Substitutions in a minibinder for ribosomal protein bL28

The target was large ribosomal subunit protein bL28.

Target sequence: MARRCELTGKGTQTGHLVSHSNHKTKTVFRPNLVNVTLQSDALGRSIRLRVSANALRTVDHRGGLDAFLVKAPAGELSPGALILKRDIEKKLAAN

Starting binder sequence: LSIYDLYPALRNPYDVLRVLKRAAARIRRRGGPISPRERRFFRDVERLERLARRSEAAADRFIDRIMEGIVEGYGDKVLDVILDEIHAFEQ

Predicted starting complex, target first:
């Protein structure tokens, strides 16, 4: 079971390998995954997610989970994140 | 990222099944033609119900496939009804 960012679905990246390996196994650049609890104001609750540091930086830059999900293209989101995106969009439209 | 992580009020496959059956019933009551995507949803709900009678673990595994259908296969109208029923369940 591959470790993946729960917002973007991106997993372990192997294509960035530096060829000077002293190891029998390939050196794998693991994405920095962090466990965070992010608040959704639209849904009125927090959601515990395991996300890449890059995705978390984007979330912070855009001003939170709701803003991140609304702006994110659907093709860049995991299936669970797409469900959240639609739920949040429905809540915002009803206001 | 499981449906239970997204909506913690859903505690087990039987809670999920109840929500999905209510969504299916609501779509049927709307009247008008039933699309192929809506028929797929109905069939998947029936299959989930059958699995849940036999094995909670089997039902849980099938819910993962239903989550994929929610995103890509059943269409936005079905997703909207499912979300409405989840929130009703949370009340």
């Amino acid at each position: 079971m591959a470790r993946r960012c729960e917002l973007t679905g991106k997993g372990t990246q192997t294509g960035h390998l530096v060829s000077h390996s002293n190891h029998k196994t390939k050196t794998v650049f693991r994405p920095n995954l962090v466990n965070v609890t992010l608040q959704s104001d639209a849904l009125g609750r927090s959601i515990r997610l395991r996300v890449s540091a890059n995705a978390l930086r984007t979330v912070d830059h855009r001003g939170g989970l709701d803003a991140f999900l609304v702006k994110a293209p659907a093709g860049e989101l995991s299936p669970g994140a797409l469900i959240l995106k639609r739920d949040i969009e429905k809540k915002l439209a009803a206001n | 990222l499981s449906i239970y992580d997204l909506y913690p009020a859903l505690r087990n496959p039987y809670d999920v099944l109840r929500v999905l059956k209510r969504a299916a019933a609501r779509i049927r009551r709307r009247g008008g033609p039933i699309s192929p995507r809506e028929r797929r949803f109905f069939r998947d709900v029936e299959r989930l119900e059958r699995l849940a009678r036999r094995s909670e673990a089997a039902a849980d595994r099938f819910i993962d496939r239903i989550m994929e259908g929610i995103v890509e296969g059943y269409g936005d109208k079905v997703l909207d009804v499912i979300l409405d029923e989840i929130h009703a369940f949370e009340q």

All structures and binding changes described here were predicted by computation, not measured.

The first candidate changed binder tyrosine 7 to serine and methionine 67 to glutamine. Predicted affinity fell sharply, and the starting design remained the baseline. Tyr7, in a binder loop, had rested against target Arg45 and Ile83 and hydrogen-bonded to target Asp87. The much shorter serine only grazed Arg45, while Gln67 in binder helix 3 lost a marginal contact with target Ile83. Removing the ring probably mattered more, although the substitutions were not separated.

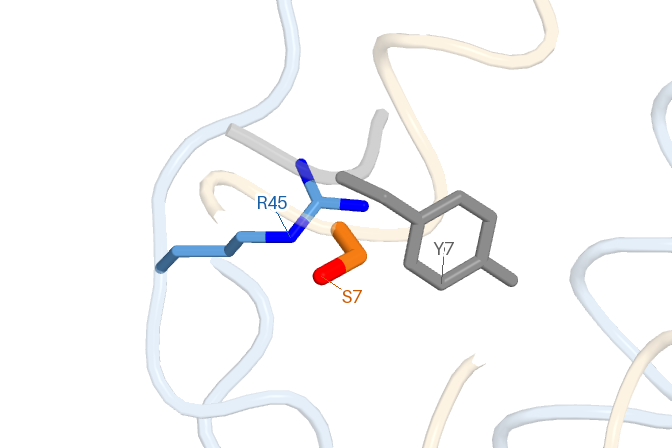
Tyrosine 7 to serine near target Arg45, with the old binder laid onto the new pose, the old side chain gray, the new one orange and the target blue. Dashes in these pictures mark polar contacts in a single prediction; a bond that most other predictions lack is treated as absent in the text.

Changing leucine 6 to valine and aspartate 84 to glutamate lowered computed binding. In the binder loop, Val6 kept the backbone hydrogen bond to target Arg45 and the packing against target Gly80 and Leu84, but no longer reached target Ile83. Binder Glu84 preserved the salt bridge to target Lys90, so the shortened hydrophobic side chain seemed the likelier cause.

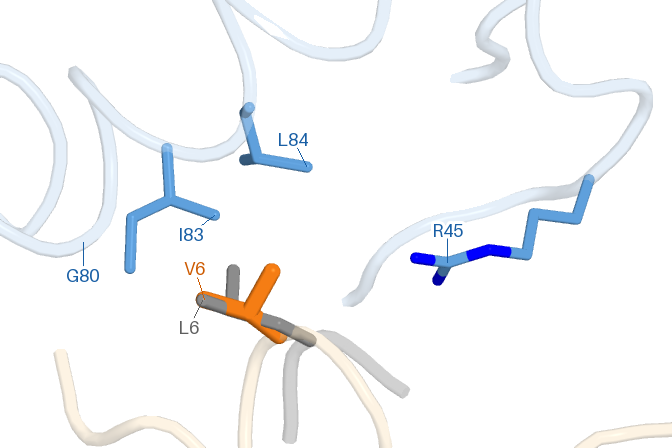
Leucine 6 to valine, with target Arg45, Gly80, Ile83 and Leu84.

The next candidate, with leucine 6 to tyrosine and tyrosine 7 to glutamine, was expected to be a much weaker binder. It could not be placed reliably on the target. Both original loop residues had contacted target Arg45 and Ile83. A ring at position 6 may have crowded the target helix near Gly80, while glutamine lacked tyrosine's broad packing face.

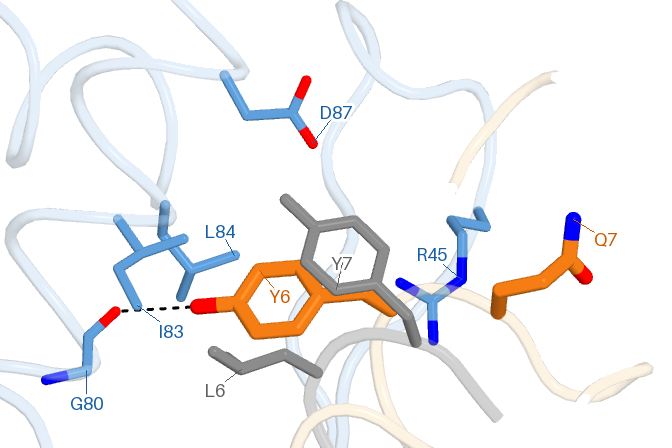
Leucine 6 to tyrosine and tyrosine 7 to glutamine, with target Arg45, Gly80, Ile83, Leu84 and Asp87.

With leucine 1 to phenylalanine and tyrosine 7 to serine, predicted affinity was far lower. No dependable bound structure emerged to show whether phenylalanine fitted where binder Leu1 had met target Glu6, Leu49 and Gly80. Every candidate that removed the ring at position 7 had fared very poorly, which suggested that the interface depended on it.

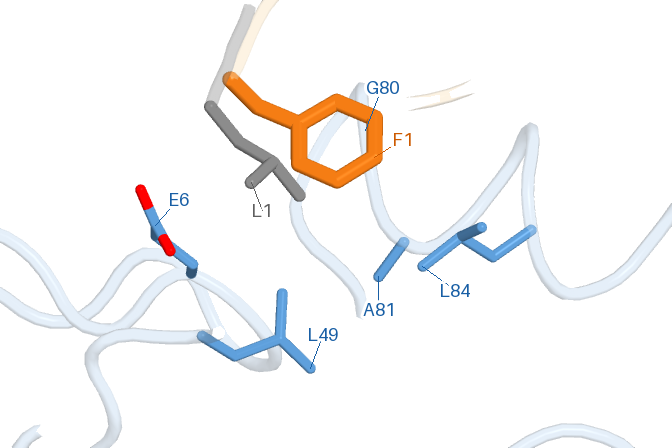
Leucine 1 to phenylalanine, with target Glu6, Leu49, Gly80, Ala81 and Leu84.

In binder helix 4, leucine 83 to isoleucine was paired with aspartate 84 to leucine. Computed binding went down. Isoleucine still lay against target Arg86 and Asp87, but the uncharged leucine at position 84 lost the salt bridge to target Lys90 and made no lasting contact. Binder Asp80 formed its own bridge to that lysine, apparently without making up the difference.

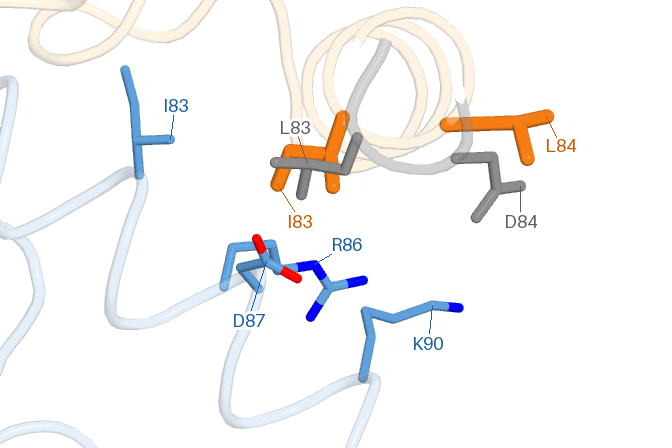
Leucine 83 to isoleucine and aspartate 84 to leucine, with target Ile83, Arg86, Asp87 and Lys90.

Changing tyrosine 7 to tryptophan and histidine 87 to tryptophan made predicted affinity fall. Binder Trp7 retained the packing against target Ile83 and the hydrogen bond to target Asp87, but lost target Arg45. In helix 4, binder His87 had hydrogen-bonded to target Asp87 and Lys91; tryptophan kept the first bond and only packed against the lysine. Unlike histidine, it has no ring nitrogen free to accept a hydrogen bond, which may have contributed.

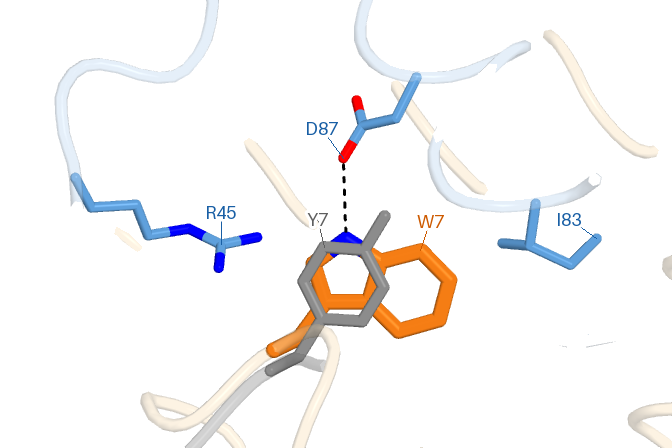
Tyrosine 7 to tryptophan, with target Arg45, Ile83 and Asp87.

The next candidate carried leucine 1 to methionine and tyrosine 14 to histidine. Predicted affinity rose, and both substitutions entered the baseline. Binder Met1 lay against target Glu6, Leu49 and Gly80, just as leucine had, and position 14 in helix 1 made no stable contact before or after. Flexible, unbranched methionine may have fitted that patch more comfortably, but the contacts did not explain the gain.

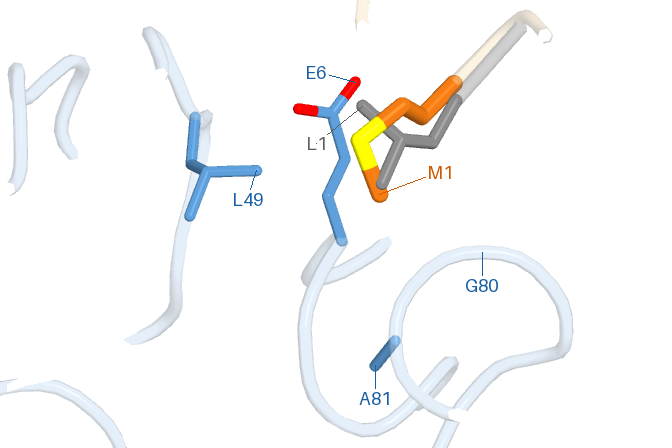
Leucine 1 to methionine, with target Glu6, Leu49, Gly80 and Ala81.

Valine 71 to isoleucine, together with leucine 83 to asparagine, sent computed binding far below the new baseline and left the binder's placement uncertain. Binder Val71, in helix 3, had touched target Leu82, while binder Leu83 had packed against target Arg86 and Asp87. Even charged side chains offer carbon atoms for packing, and polar asparagine probably covered them poorly. Extra bulk at position 71 could also have interfered.

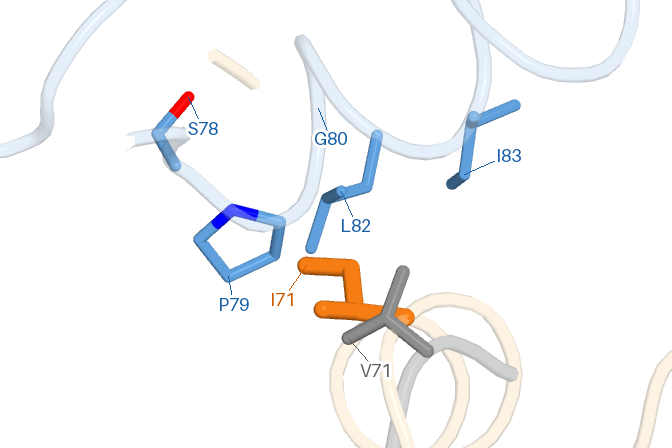
Valine 71 to isoleucine, laid onto the earlier design's pose, with target Pro79, Leu82 and Ile83.

A candidate with isoleucine 66 to methionine and glutamate 68 to aspartate was expected to be a stronger binder, and it became the baseline. Both positions lay in binder helix 3. Neither residue at position 66 held a contact with the target, and the shorter Asp68 only brushed target Pro79, against which glutamate had packed. These contacts offered no clear reason for the improvement.

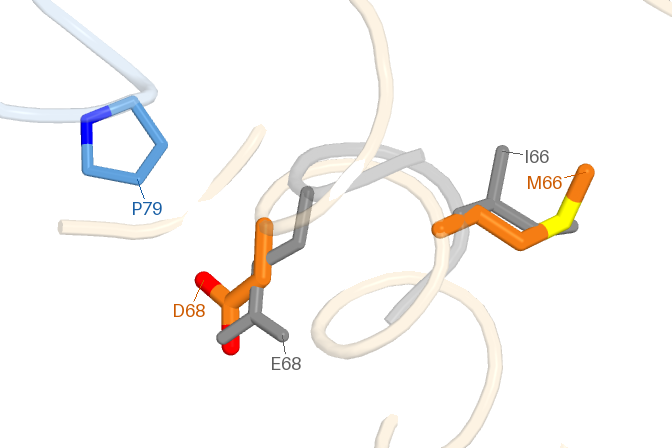
Glutamate 68 to aspartate and isoleucine 66 to methionine, with target Pro79.

When methionine 1 to leucine was combined with arginine 30 to glutamate, predicted affinity was lower. Binder Leu1 kept the contacts with target Glu6, Leu49 and Gly80, and position 30 in helix 1 had no steady target partner with either charge. The result agreed with a preference for methionine at position 1, but the charge reversal could equally have been responsible.

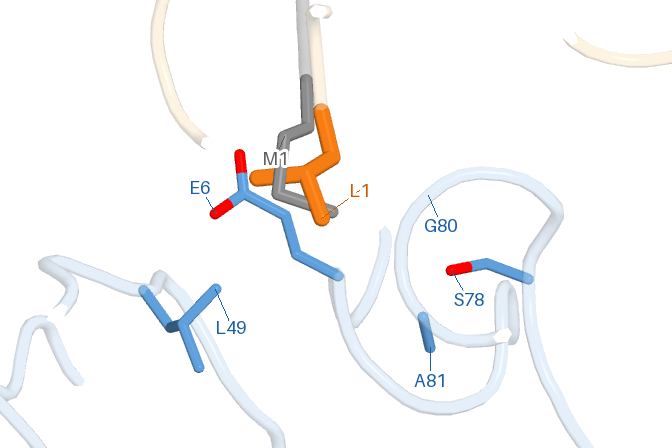
Methionine 1 to leucine, with target Glu6, Leu49, Ser78, Gly80 and Ala81.

Leucine 79 to valine and aspartate 84 to asparagine came next, and computed binding went down. In binder helix 4, Val79 still touched target Arg86, but Asn84 offered target Lys90 a neutral hydrogen bond in place of a salt bridge. Binder Asp80 also lost its hold on that lysine, and binder Leu83 lost target Arg86. The missing charge and looser packing were both plausible causes.

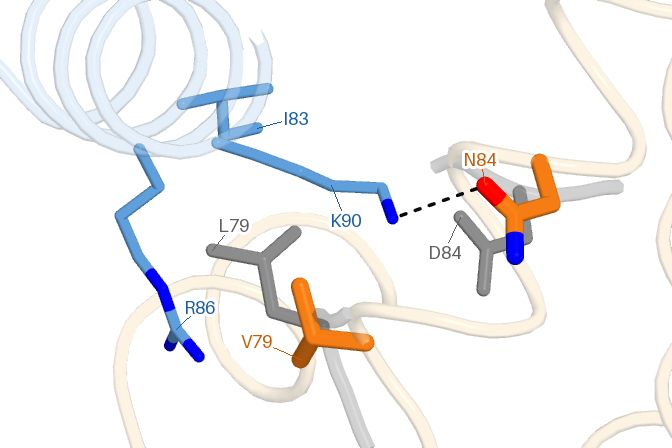
Leucine 79 to valine and aspartate 84 to asparagine, with target Ile83, Arg86 and Lys90.

After proline 8 to glutamate and isoleucine 70 to aspartate, predicted affinity fell steeply, and no trustworthy bound arrangement was found. Binder Ile70, in helix 3, had packed against target Ile83, a nonpolar partner that could not repay the cost of stripping water from a carboxylate. Binder Pro8 had only skimmed target Arg45, though its rigid ring may have helped shape the loop.

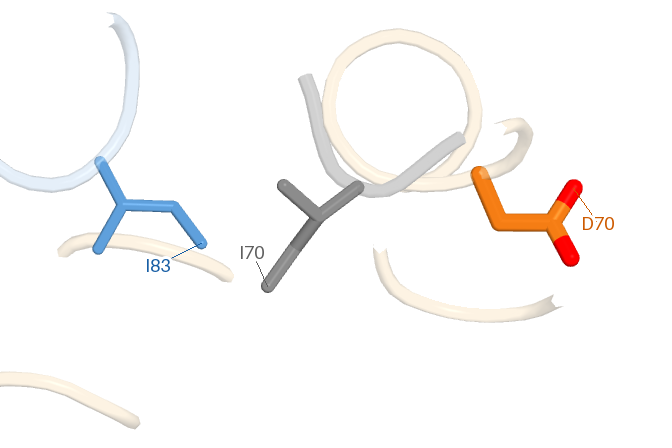
Isoleucine 70 to aspartate, laid onto the earlier design's pose, with target Ile83.

Asparagine 12 to serine and aspartate 68 to glutamate left computed binding essentially unchanged, and the baseline was kept. Binder loop position 12 made no persistent contact in either form, while Glu68 recovered its packing against target Pro79. That contact therefore appeared to be worth little.

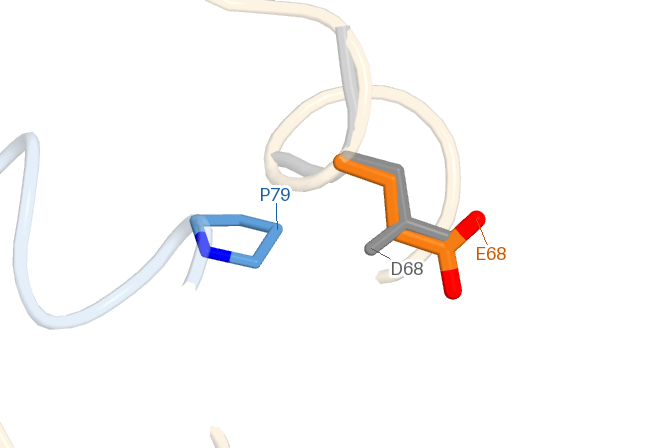
Aspartate 68 to glutamate, with target Pro79.

The candidate bearing leucine 6 to isoleucine and leucine 83 to phenylalanine was expected to be a weaker binder. Binder Ile6 preserved leucine's contacts, and Phe83 added target Ile83 and Lys90 to those already made at its position. However, binder Asp80 lost its contacts with target Arg86 and Lys90, with binder Asp76 taking over the arginine. The large ring may have gained its packing at the expense of a neighbor one helical turn away.

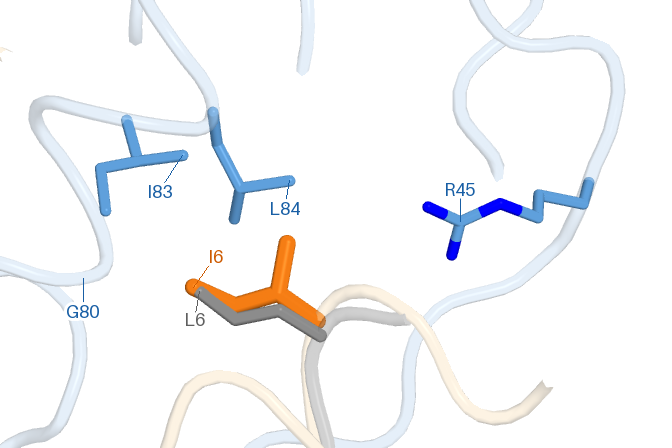
Leucine 6 to isoleucine, with target Arg45, Gly80, Ile83 and Leu84.

With aspartate 68 to glutamate and valine 81 to alanine, predicted affinity stayed about level, and neither substitution was retained. Binder Glu68 again met target Pro79, while position 81 in helix 4 had no lasting contact either way. New contacts from binder Leu79 to target Ile83 and from binder Asp80 to target Lys90 brought no evident benefit.

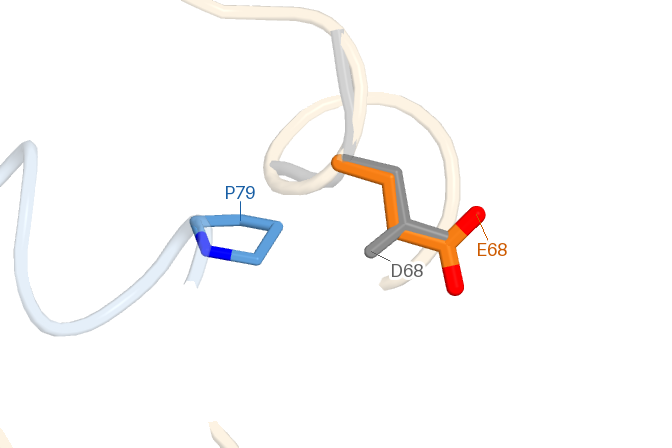
Aspartate 68 to glutamate, shown beside target Pro79.

Changing leucine 79 to isoleucine and aspartate 80 to tryptophan drove computed binding down sharply. Binder Ile79 still packed against target Arg86. Binder Asp80 had formed a salt bridge with that arginine and a backbone hydrogen bond with target Lys90, whereas tryptophan merely leaned on the lysine. Binder His87 also lost its bond to target Lys91. Although binder Asp76 picked up the arginine, a bulky neutral ring seemed ill suited to this positively charged surface.

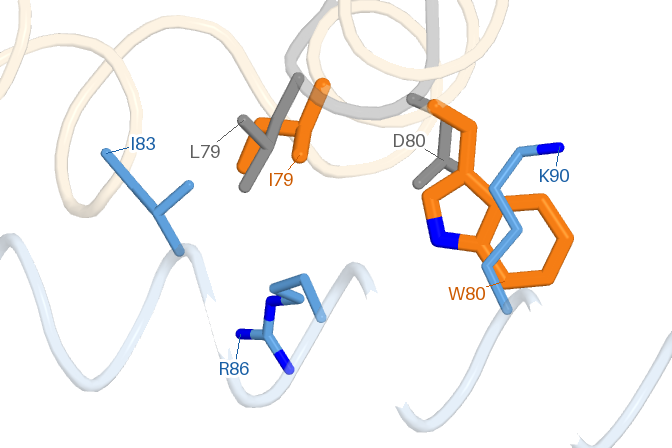
Aspartate 80 to tryptophan and leucine 79 to isoleucine, with target Ile83, Arg86 and Lys90.

Aspartate 68 to tryptophan and leucine 83 to methionine gave a much lower predicted affinity. Binder Trp68 packed against target Pro79, and Met83 exchanged target Arg86 for target Ile83 while keeping target Asp87. Binder Asp80 stopped packing against target Lys90, and binder His87 lost its hydrogen bond to target Lys91. Either substitution could have disturbed the seating of helix 4.

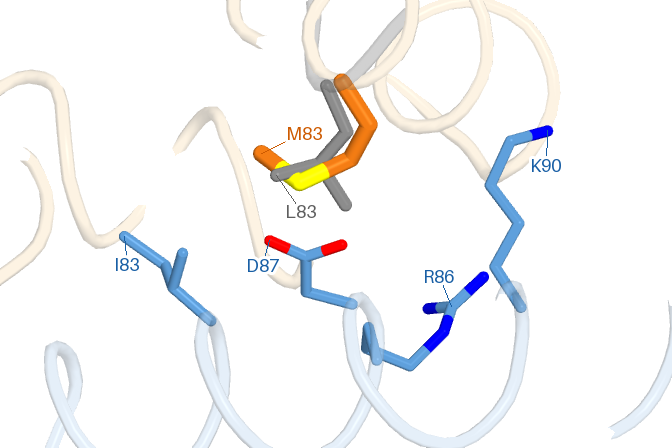
Leucine 83 to methionine, with target Ile83, Arg86, Asp87 and Lys90.

The best design thus carried leucine 1 to methionine, tyrosine 14 to histidine, isoleucine 66 to methionine and glutamate 68 to aspartate. It was expected to be a stronger binder than the starting design, and its interface was predicted with confidence.

Final binder sequence: MSIYDLYPALRNPHDVLRVLKRAAARIRRRGGPISPRERRFFRDVERLERLARRSEAAADRFIDRMMDGIVEGYGDKVLDVILDEIHAFEQ

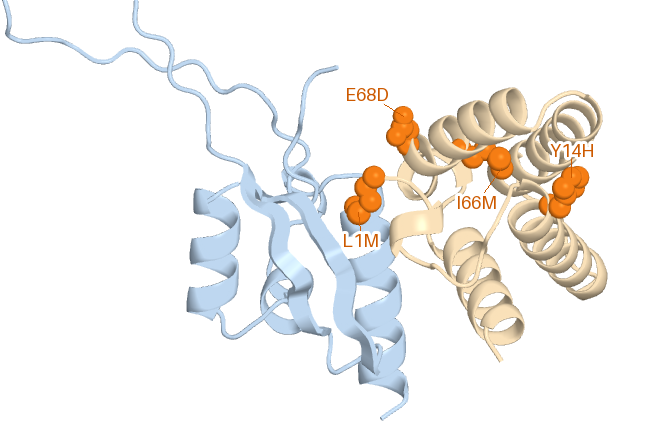
The whole final complex, with the target pale blue, the binder pale orange and side chains that differ from the start as orange spheres.

Overall, the predictions favored a binder that covered the nonpolar part of the target helix around Gly80, Ile83 and Leu84 and paired with the charged residues farther along it. On the binder, the nonpolar cover came from leucine at position 6, tyrosine at 7 and a hydrophobic residue at 70, with tyrosine also hydrogen-bonding to target Asp87. In helix 4, the predictions favored leucines at 79 and 83, aspartates at 80 and 84 facing target Arg86 and Lys90, and histidine at 87 linking target Asp87 and Lys91. Methionines at binder positions 1 and 66 accompanied the predicted gains, and either acidic residue seemed acceptable at 68.

Because substitutions came in pairs, these individual preferences remained inferences. The changes to avoid in the binder appeared to be removing the ring at 7, putting polar groups at 70 or 83, giving up the charge at 80 or 84, and reshaping the interface leucines, even with closely similar side chains.